A nanobody against a Capnocytophaga DUF695 domain

The starting design was a nanobody of 122 residues, set against a DUF695 domain-containing protein from Capnocytophaga and gripping it mainly through CDR2 and CDR3. Every structure and outcome here was computed, with binding judged from models of the complex rather than measured. Residues are numbered sequentially along each chain, not by an antibody scheme.

The target sequence was: MCYILIISTDFPKDLALYNSENLFFEKMQNPSKINLKYPYCYEVATMAPNSCSCHLRVFEQSLAQDIGFCELQDWLEEKDNDENILNTQLLFKIIKNLVDEGFKVDSFLYWNGEEPIAQQKIEVNLNQTDETHFALFENTYFNYLGNTKDN

The starting binder was: QVQLQESGGGLVQAGGSLRLSCAASGNTISDEDMGWYRQAPGKEREFVASINSFGRTNYADSVKGRFTISRDNAKNTVYLQMNSLKPEDTAVYYCAVVKLTLGRPNYRVDYWGQGTQVTVSS

Folding the sequences together gives this model.
Amino acid sequence: MCYILIISTDFPKDLALYNSENLFFEKMQNPSKINLKYPYCYEVATMAPNSCSCHLRVFEQSLAQDIGFCELQDWLEEKDNDENILNTQLLFKIIKNLVDEGFKVDSFLYWNGEEPIAQQKIEVNLNQTDETHFALFENTYFNYLGNTKDN
Amino acid sequence: QVQLQESGGGLVQAGGSLRLSCAASGNTISDEDMGWYRQAPGKEREFVASINSFGRTNYADSVKGRFTISRDNAKNTVYLQMNSLKPEDTAVYYCAVVKLTLGRPNYRVDYWGQGTQVTVSS
């Protein structure tokens, strides 16, 4: 079983220009739009192209409601997750750069083989979120917000 | 814009039950996350319960097992069933439209209701 992360944006260029050794943006031709708002949709592959999103930092959806957002994740002290942390920090940086340039970004994470139905929605305040505390949640829609002069 | 009006508050003896209703007007709330908050005299407003647009719920520890939040999207209404009431539950109860955030603050309240008084006597 593996996670699938899908992202949408109004950024007009192919996000593959941000591909790295461990993070790949792969454009979707006919994505489901049930959970995503913006016109250009991508699957995120980790560690190799055409793979799943399994090497990201992901929590159960209940943790977002039970312990609050932005709290330290002390239970993530295991060293064998370094790849997940680094890939997720890089993803966060790319998303923040897009939003800081004025583009819209959202994302949705789900299990491959299940119906991709959102179970909660979170607004991610990128200027109030430390990249070291950023994580994704199962079956959760994220809308990424930054500071704009049109606040 | 949405307007929220709570009802169902009142005086009740300890151990009793009340059901609060929050009727929304001006816009549908079916796609909104909703919450209940309360404020006792001299204290800050505190979280009580939430229900997201998909029906998942969350509760403050102090009310878990005693209170139940629910929604009826056809009636554009959110409810709080309060059982086993204690004098400590005495407060003005507010319905709210909320957004969960990953940042600071953790919650953003978009709209507050008018409030309804709940008084629990011993």
């Amino acid at each position: 079983m593996c996670y699938i992360l899908i992202i949408s944006t109004d950024f007009p260029k192919d996000l593959a220009l941000y591909n790295s050794e461990n993070l790949f943006f792969e454009k979707m031709q006919n994505p489901s739009k049930i959970n995503l708002k913006y016109p250009y949709c991508y699957e995120v592959a980790t560690m190799a192209p055409n793979s799943c999103s399994c090497h990201l930092r992901v929590f159960e959806q209940s943790l977002a409601q039970d312990i609050g957002f932005c709290e330290l994740q002390d239970w993530l002290e295991e060293k064998d997750n370094d790849e997940n942390i680094l890939n997720t920090q890089l993803l966060f940086k790319i998303i923040k750069n897009l939003v800081d340039e004025g583009f819209k970004v959202d994302s949705f994470l789900y299990w491959n083989g299940e119906e991709p139905i959102a179970q909660q929605k979170i607004e991610v305040n990128l200027n109030q979120t430390d990249e070291t505390h950023f994580a994704l949640f199962e079956n959760t829609y994220f809308n990424y917000l930054g500071n704009t002069k049109d606040n | 814009q949405v307007q929220l009006q709570e009802s169902g508050g009142g005086l009740v003896q300890a151990g009793g039950s009340l059901r609060l209703s929050c009727a929304a007007s001006g816009n549908t709330i079916s796609d909104e996350d909703m919450g209940w908050y309360r404020q006792a005299p001299g204290k800050e407003r505190e979280f009580v319960a939430s229900i997201n647009s998909f029906g998942r719920t969350n509760y403050a520890d102090s009310v878990k097992g005693r209170f139940t939040i629910s929604r009826d999207n056809a009636k554009n209404t959110v409810y709080l069933q309060m059982n086993s009431l204690k004098p400590e539950d005495t407060a003005v109860y507010y319905c709210a439209v909320v957004k969960l955030t990953l940042g600071r603050p953790n919650y953003r309240v978009d709209y507050w209701g008018q409030g309804t008084q709940v008084t629990v006597s011993s």

In CDR3, Leu100 and Leu102 made backbone hydrogen bonds with Glu123, on a strand of the target. Leu102 nestled among the target's Phe69, Ile122, Val124, Phe134 and Phe142, while the binder's Arg108 formed a salt bridge with Glu123. In CDR2, Phe54 lay along target residues Ala118 to Lys121, and Arg56 and Asn58 reached a target helix at Gln61 and Gln65.

We began with that as the working design. Carrying F54D, R56Y and G103R, the binder formed a weaker predicted interaction, and the model could not place it reliably. Aspartate removed the ring beside the target's strand, tyrosine replaced the charge near its Gln61, and arginine added bulk by its Phe69. Any of these could have been responsible.

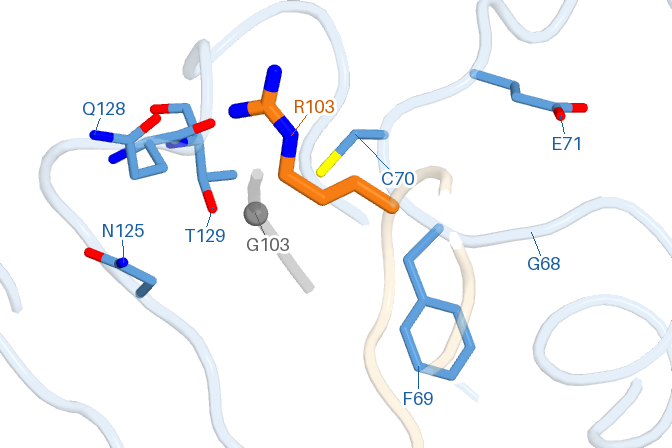
G103R laid onto the earlier pose near target Gly68, Phe69 and Cys70, with the old side chain gray, the new one orange and target residues blue. These views use one predicted model apiece and draw its polar contacts as dashes; a bond that most other predictions lack is treated as absent in the text.

In round two, F54L, L102Y and R104M made the binder stick less tightly in the prediction, again without a dependable pose. Arg104 had only grazed the target's Cys70, so the lost ring at 54, or a larger, more polar residue in Leu102's greasy pocket, seemed likelier causes.

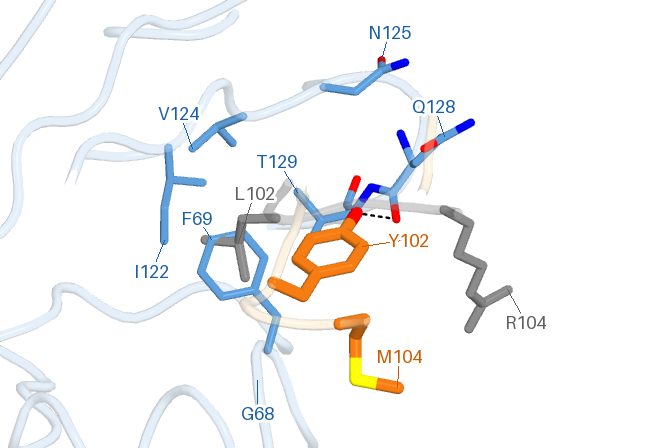
L102Y and R104M near target Phe69, Ile122 and Val124.

After L100S and L102P, round three showed a computed loss in affinity and no settled placement. Serine offered little to the target's Ile122, and proline lacks the backbone NH that could bond to its Glu123, so the strand pairing may have suffered.

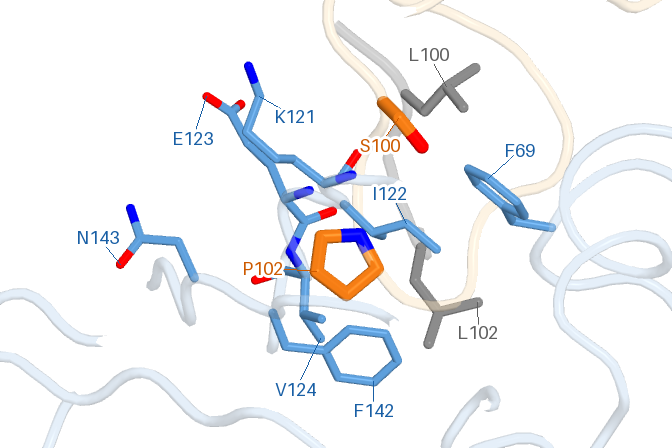
L102P and L100S laid onto the earlier pose by target Phe69, Ile122 and Glu123.

In round four, K99R and N106E in CDR3 disfavored predicted binding, leaving the pose uncertain. The first kept a positive charge beside the target's Glu123, and the second put an acid where asparagine had brushed its Gly68 and Phe69. Those contacts did not explain the loss.

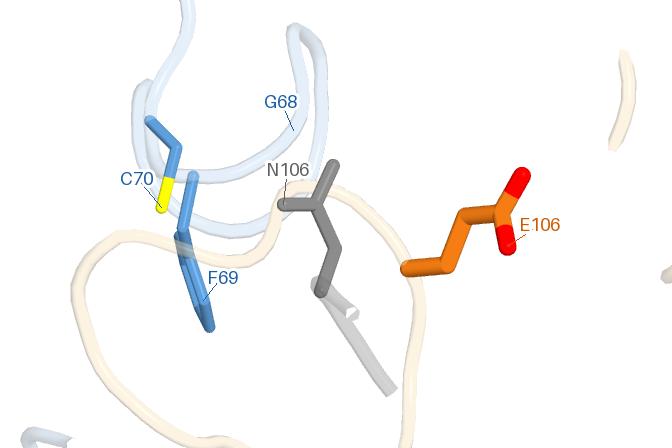
N106E laid onto the earlier pose near target Gly68, Phe69 and Cys70.

The binder bearing F54S, K99Y and G103N underperformed the working design in round five's prediction, and could not be docked with confidence. It had given up both the ring along the target's strand and the positive charge near its Glu123, and either could have mattered.

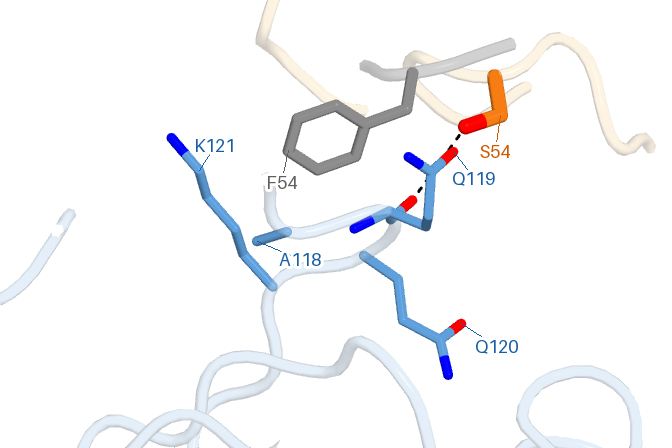
F54S beside target Ala118 to Lys121.

With K99R and G103P in round six, the predicted interaction became far stronger. Arg99 made a salt bridge with the target's Glu123, which lysine had only rested against. Where glycine had scarcely met the target's Phe69, Pro103 made a backbone hydrogen bond to it and contacted Phe69, Gln128 and Thr129. The binder's Pro105 also settled against target Gln65, Ile67 and Gly68, though Ser53 lost its bond to target Lys121. Proline may have stiffened the loop in a useful shape, but the two substitutions shared the credit. This became the working design.

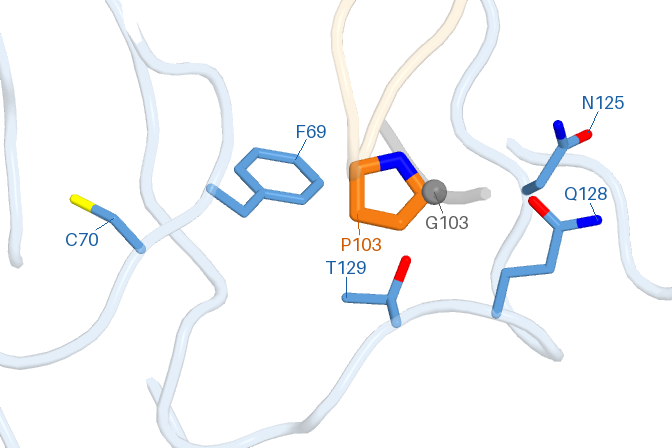
G103P near target Phe69, Gln128 and Thr129.

Put simply, round seven's S53V, L102R and R108T made the modelled binder hold far less tightly, with no reliable pose. Arginine brought charge into a pocket now lined by the target's Ala64, Phe69, Ile122, Phe137 and Phe142, which was probably costly, and threonine could not keep the salt bridge to its Glu123.

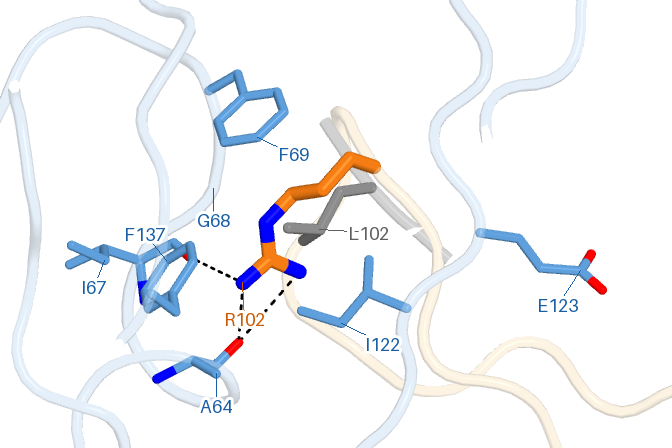
L102R among target Ala64, Phe69, Ile122 and Phe137.

After F54Y, L100S and L102R in round eight, expected affinity fell sharply and the placement was unresolved. Tyrosine preserved the ring at 54, so suspicion fell mainly on replacing both leucines around the target's Ile122 with polar residues.

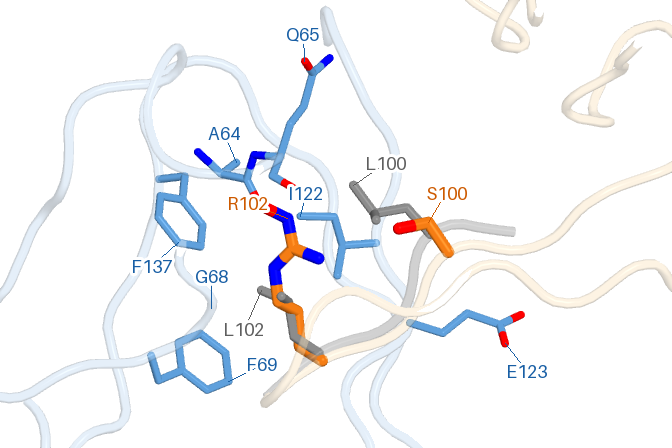
L102R and L100S near target Phe69, Ile122 and Glu123.

In round nine, N52T, L102F and R108E worked against predicted binding. Phe102 kept leucine's pocket contacts and its backbone bonds to the target's Glu123 and Asn125. But Thr52 lost the hydrogen bond to the target's Gln119 backbone, and Glu108 gave up the salt bridge to Glu123. The charge reversal was a plausible cause.

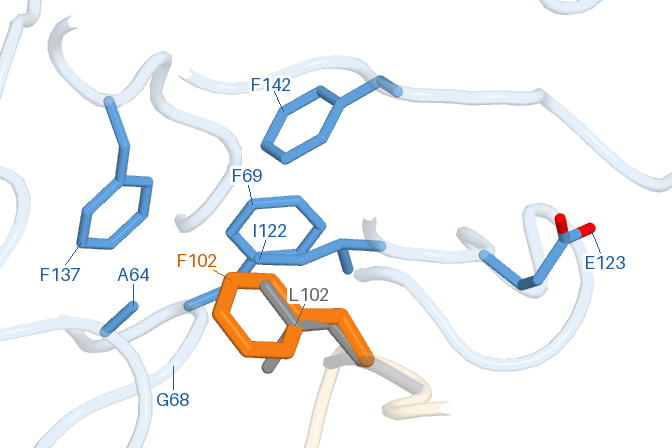
L102F among target Phe69, Ile122, Phe137 and Phe142.

Round ten's binder, bearing T101V and P105I, was predicted to fall short of the working design. Position 101 remained marginal, and Ile105 met the same target residues as proline, Gln65, Ile67 and Gly68, while the binder's Leu102 slipped off target Ala64. The contacts said little, but proline's rigidity may have been missed.

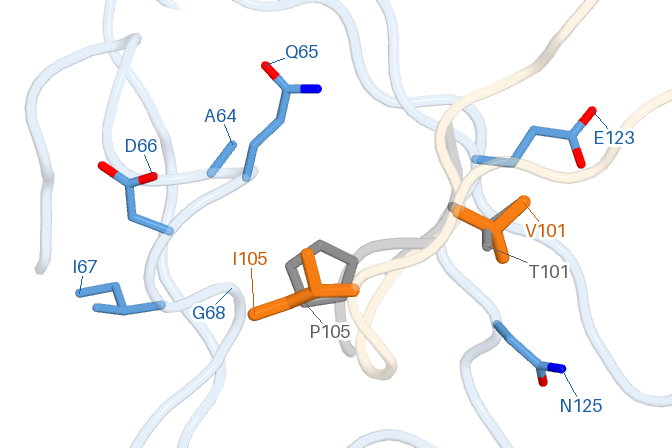
P105I and T101V near target Gln65, Ile67, Gly68 and Glu123.

Carrying P103G, R104P and P105S in round eleven, the binder had a much weaker computed interaction and no trustworthy pose. Both prolines that had lain against the target, around its Phe69 and Ile67, were gone. A new one at 104, which had made no lasting contact, evidently did not compensate.

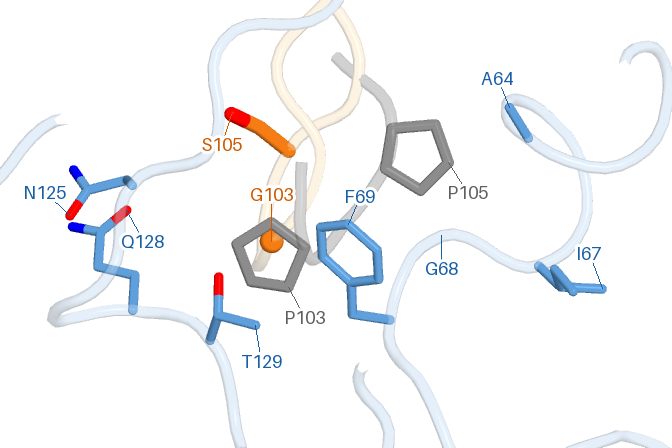
P103G and P105S near target Ile67, Phe69 and Gln128.

In round twelve, N52V, T101V and D110L made the binder stick more tightly in the model. All three new side chains only skimmed the target, and Val52 gave up the bond to its Gln119. The gain may have been indirect: the binder's Ser53 took over that bond, Glu32 formed a salt bridge with target Lys121, and Phe54 shifted toward target Gln61. Removing an acid near the target's Glu123 may also have helped. We carried all three forward.

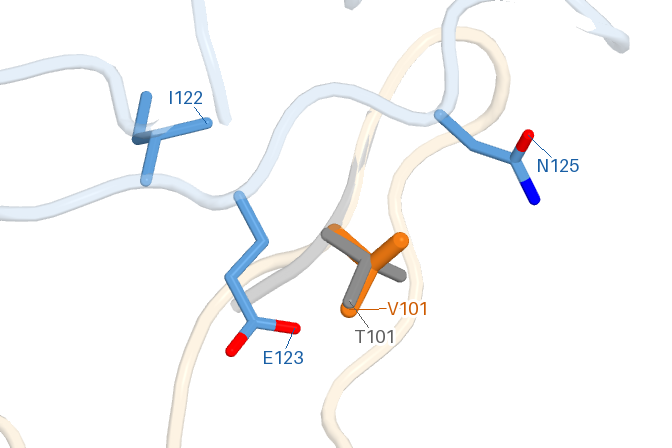
T101V beside target Ile122, Glu123 and Asn125.

After S53I and L110S, round thirteen brought a large predicted loss in affinity. Ile53 leaned on the target's Gln119 and Gln120 but had no hydroxyl to bond with the backbone there, and Ser110 lost a faint contact with its Glu123. The missing hydrogen bond was the more obvious suspect.

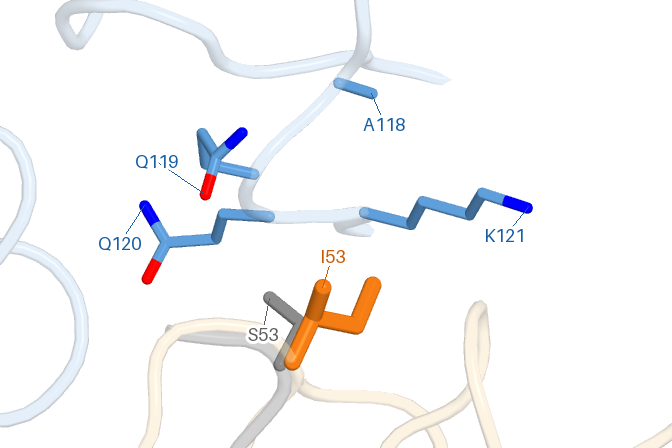
S53I beside target Ala118 to Lys121.

R56H and P105G, in round fourteen, disfavored binding in the prediction. Arg56 had been bonding to the target's Ser62 backbone and forming a salt bridge with its Asp66, whereas the shorter histidine merely rested on its Gln65. Gly105 lost proline's contacts, and the binder's Pro103 lost its bond to target Phe69, suggesting a looser loop.

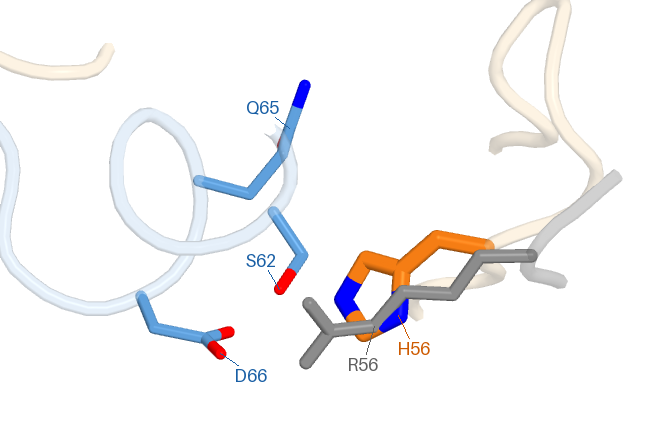
R56H near target Ser62, Gln65 and Asp66.

The binder bearing S53Y, V101N and P103S fell far behind in round fifteen's calculation, with no clear placement. A bulky ring replaced the serine bonded to the target's Gln119, and the proline against its Phe69 was removed, so two footholds were probably disturbed together.

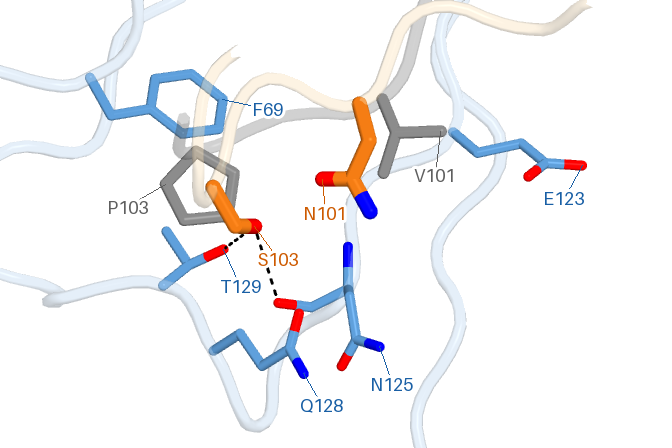
P103S and V101N near target Phe69, Glu123 and Gln128.

With Y107K and L110F in round sixteen, the predicted interaction was far weaker. Lys107 lost tyrosine's hydrogen bond to the target's Gln65, and Phe110, like leucine, hardly reached its Glu123. The binder's Arg99 took over the Glu123 salt bridge from Arg108 but came near the like-charged target Lys37, a rearrangement that may have hurt.

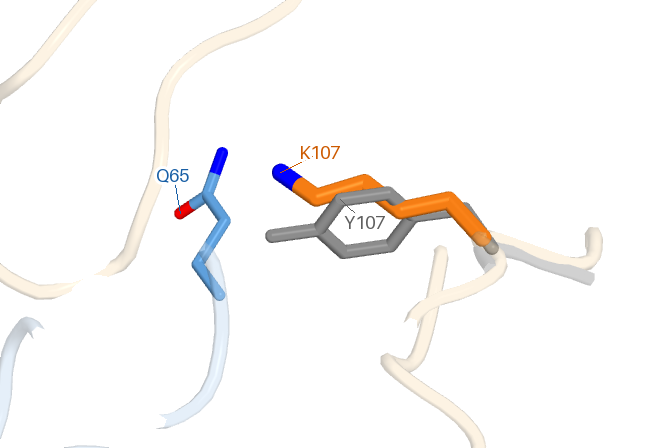
Y107K beside target Gln65.

In round seventeen, V52N and R99K, both returns to starting residues, loosened the modelled grip. Asn52 regained its bond to the target's Gln119, but the binder's Ser53 lost its own, and Glu32 lost the salt bridge to target Lys121. Lys99 touched only target Glu123, where arginine had spanned Lys121 to Glu123. This supported keeping the valine and arginine, without separating their effects.

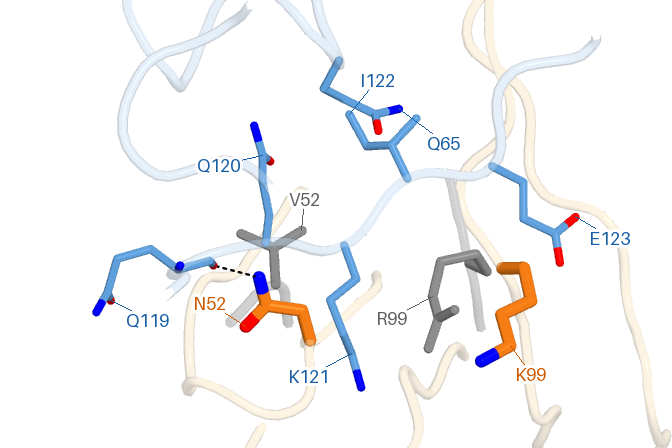
R99K and V52N near target Gln65 and Gln119 to Glu123.

After F54Y and V98I, round eighteen showed a predicted gain in affinity. Tyr54 kept the ring's contacts with the target's Gln61, Ser62 and Gln120 and added a hydrogen bond to its Gln65, while the binder's Tyr107 lost its bond to that residue. Ile98, like valine, made no lasting target contact. The new hydroxyl was the visible explanation, though Ile98 could have helped shape the loop. Both were kept.

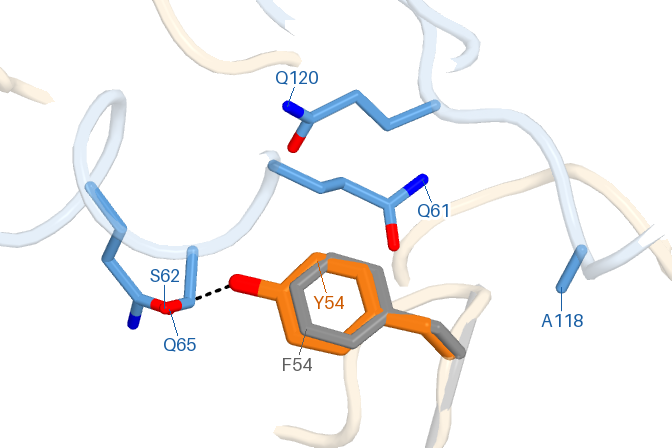
F54Y near target Gln61, Ser62, Gln65 and Gln120.

That was the best design overall, with a confidently modelled interface and far better predicted binding than the start. It carried N52V, F54Y, V98I, K99R, T101V, G103P and D110L.

Its sequence was: QVQLQESGGGLVQAGGSLRLSCAASGNTISDEDMGWYRQAPGKEREFVASIVSYGRTNYADSVKGRFTISRDNAKNTVYLQMNSLKPEDTAVYYCAVIRLVLPRPNYRVLYWGQGTQVTVSS

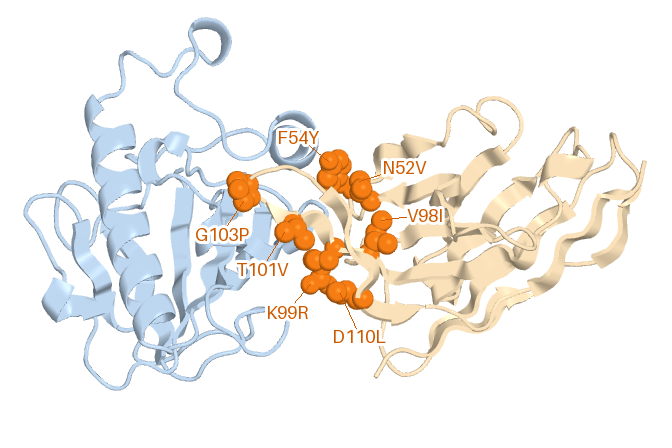
The whole final complex, with the target pale blue, the binder pale orange and side chains that differ from the start as orange spheres.

So what did this target want? The predictions favored a CDR3 whose backbone paired with the target's Glu123 and Asn125, with leucines at 100 and 102 covering its Ile122 and the hydrophobic pocket by Phe69. They favored prolines at binder positions 103 and 105, and arginines at 99 and 108 near the target's Glu123. Elsewhere, they favored a small hydroxyl at 53 for the target's Gln119 backbone, tyrosine at 54 and arginine at 56 for its Gln65 and Asp66, and acids at 31 and 32 facing its Lys121.

Most substitutions came in groups, so the cautions are inferences. The predictions argued against polar residues or proline in place of the two leucines, replacing either contacting proline, bulk at 53, losing the ring at 54, and removing the positive charges that faced the target's Asp66 and Glu123.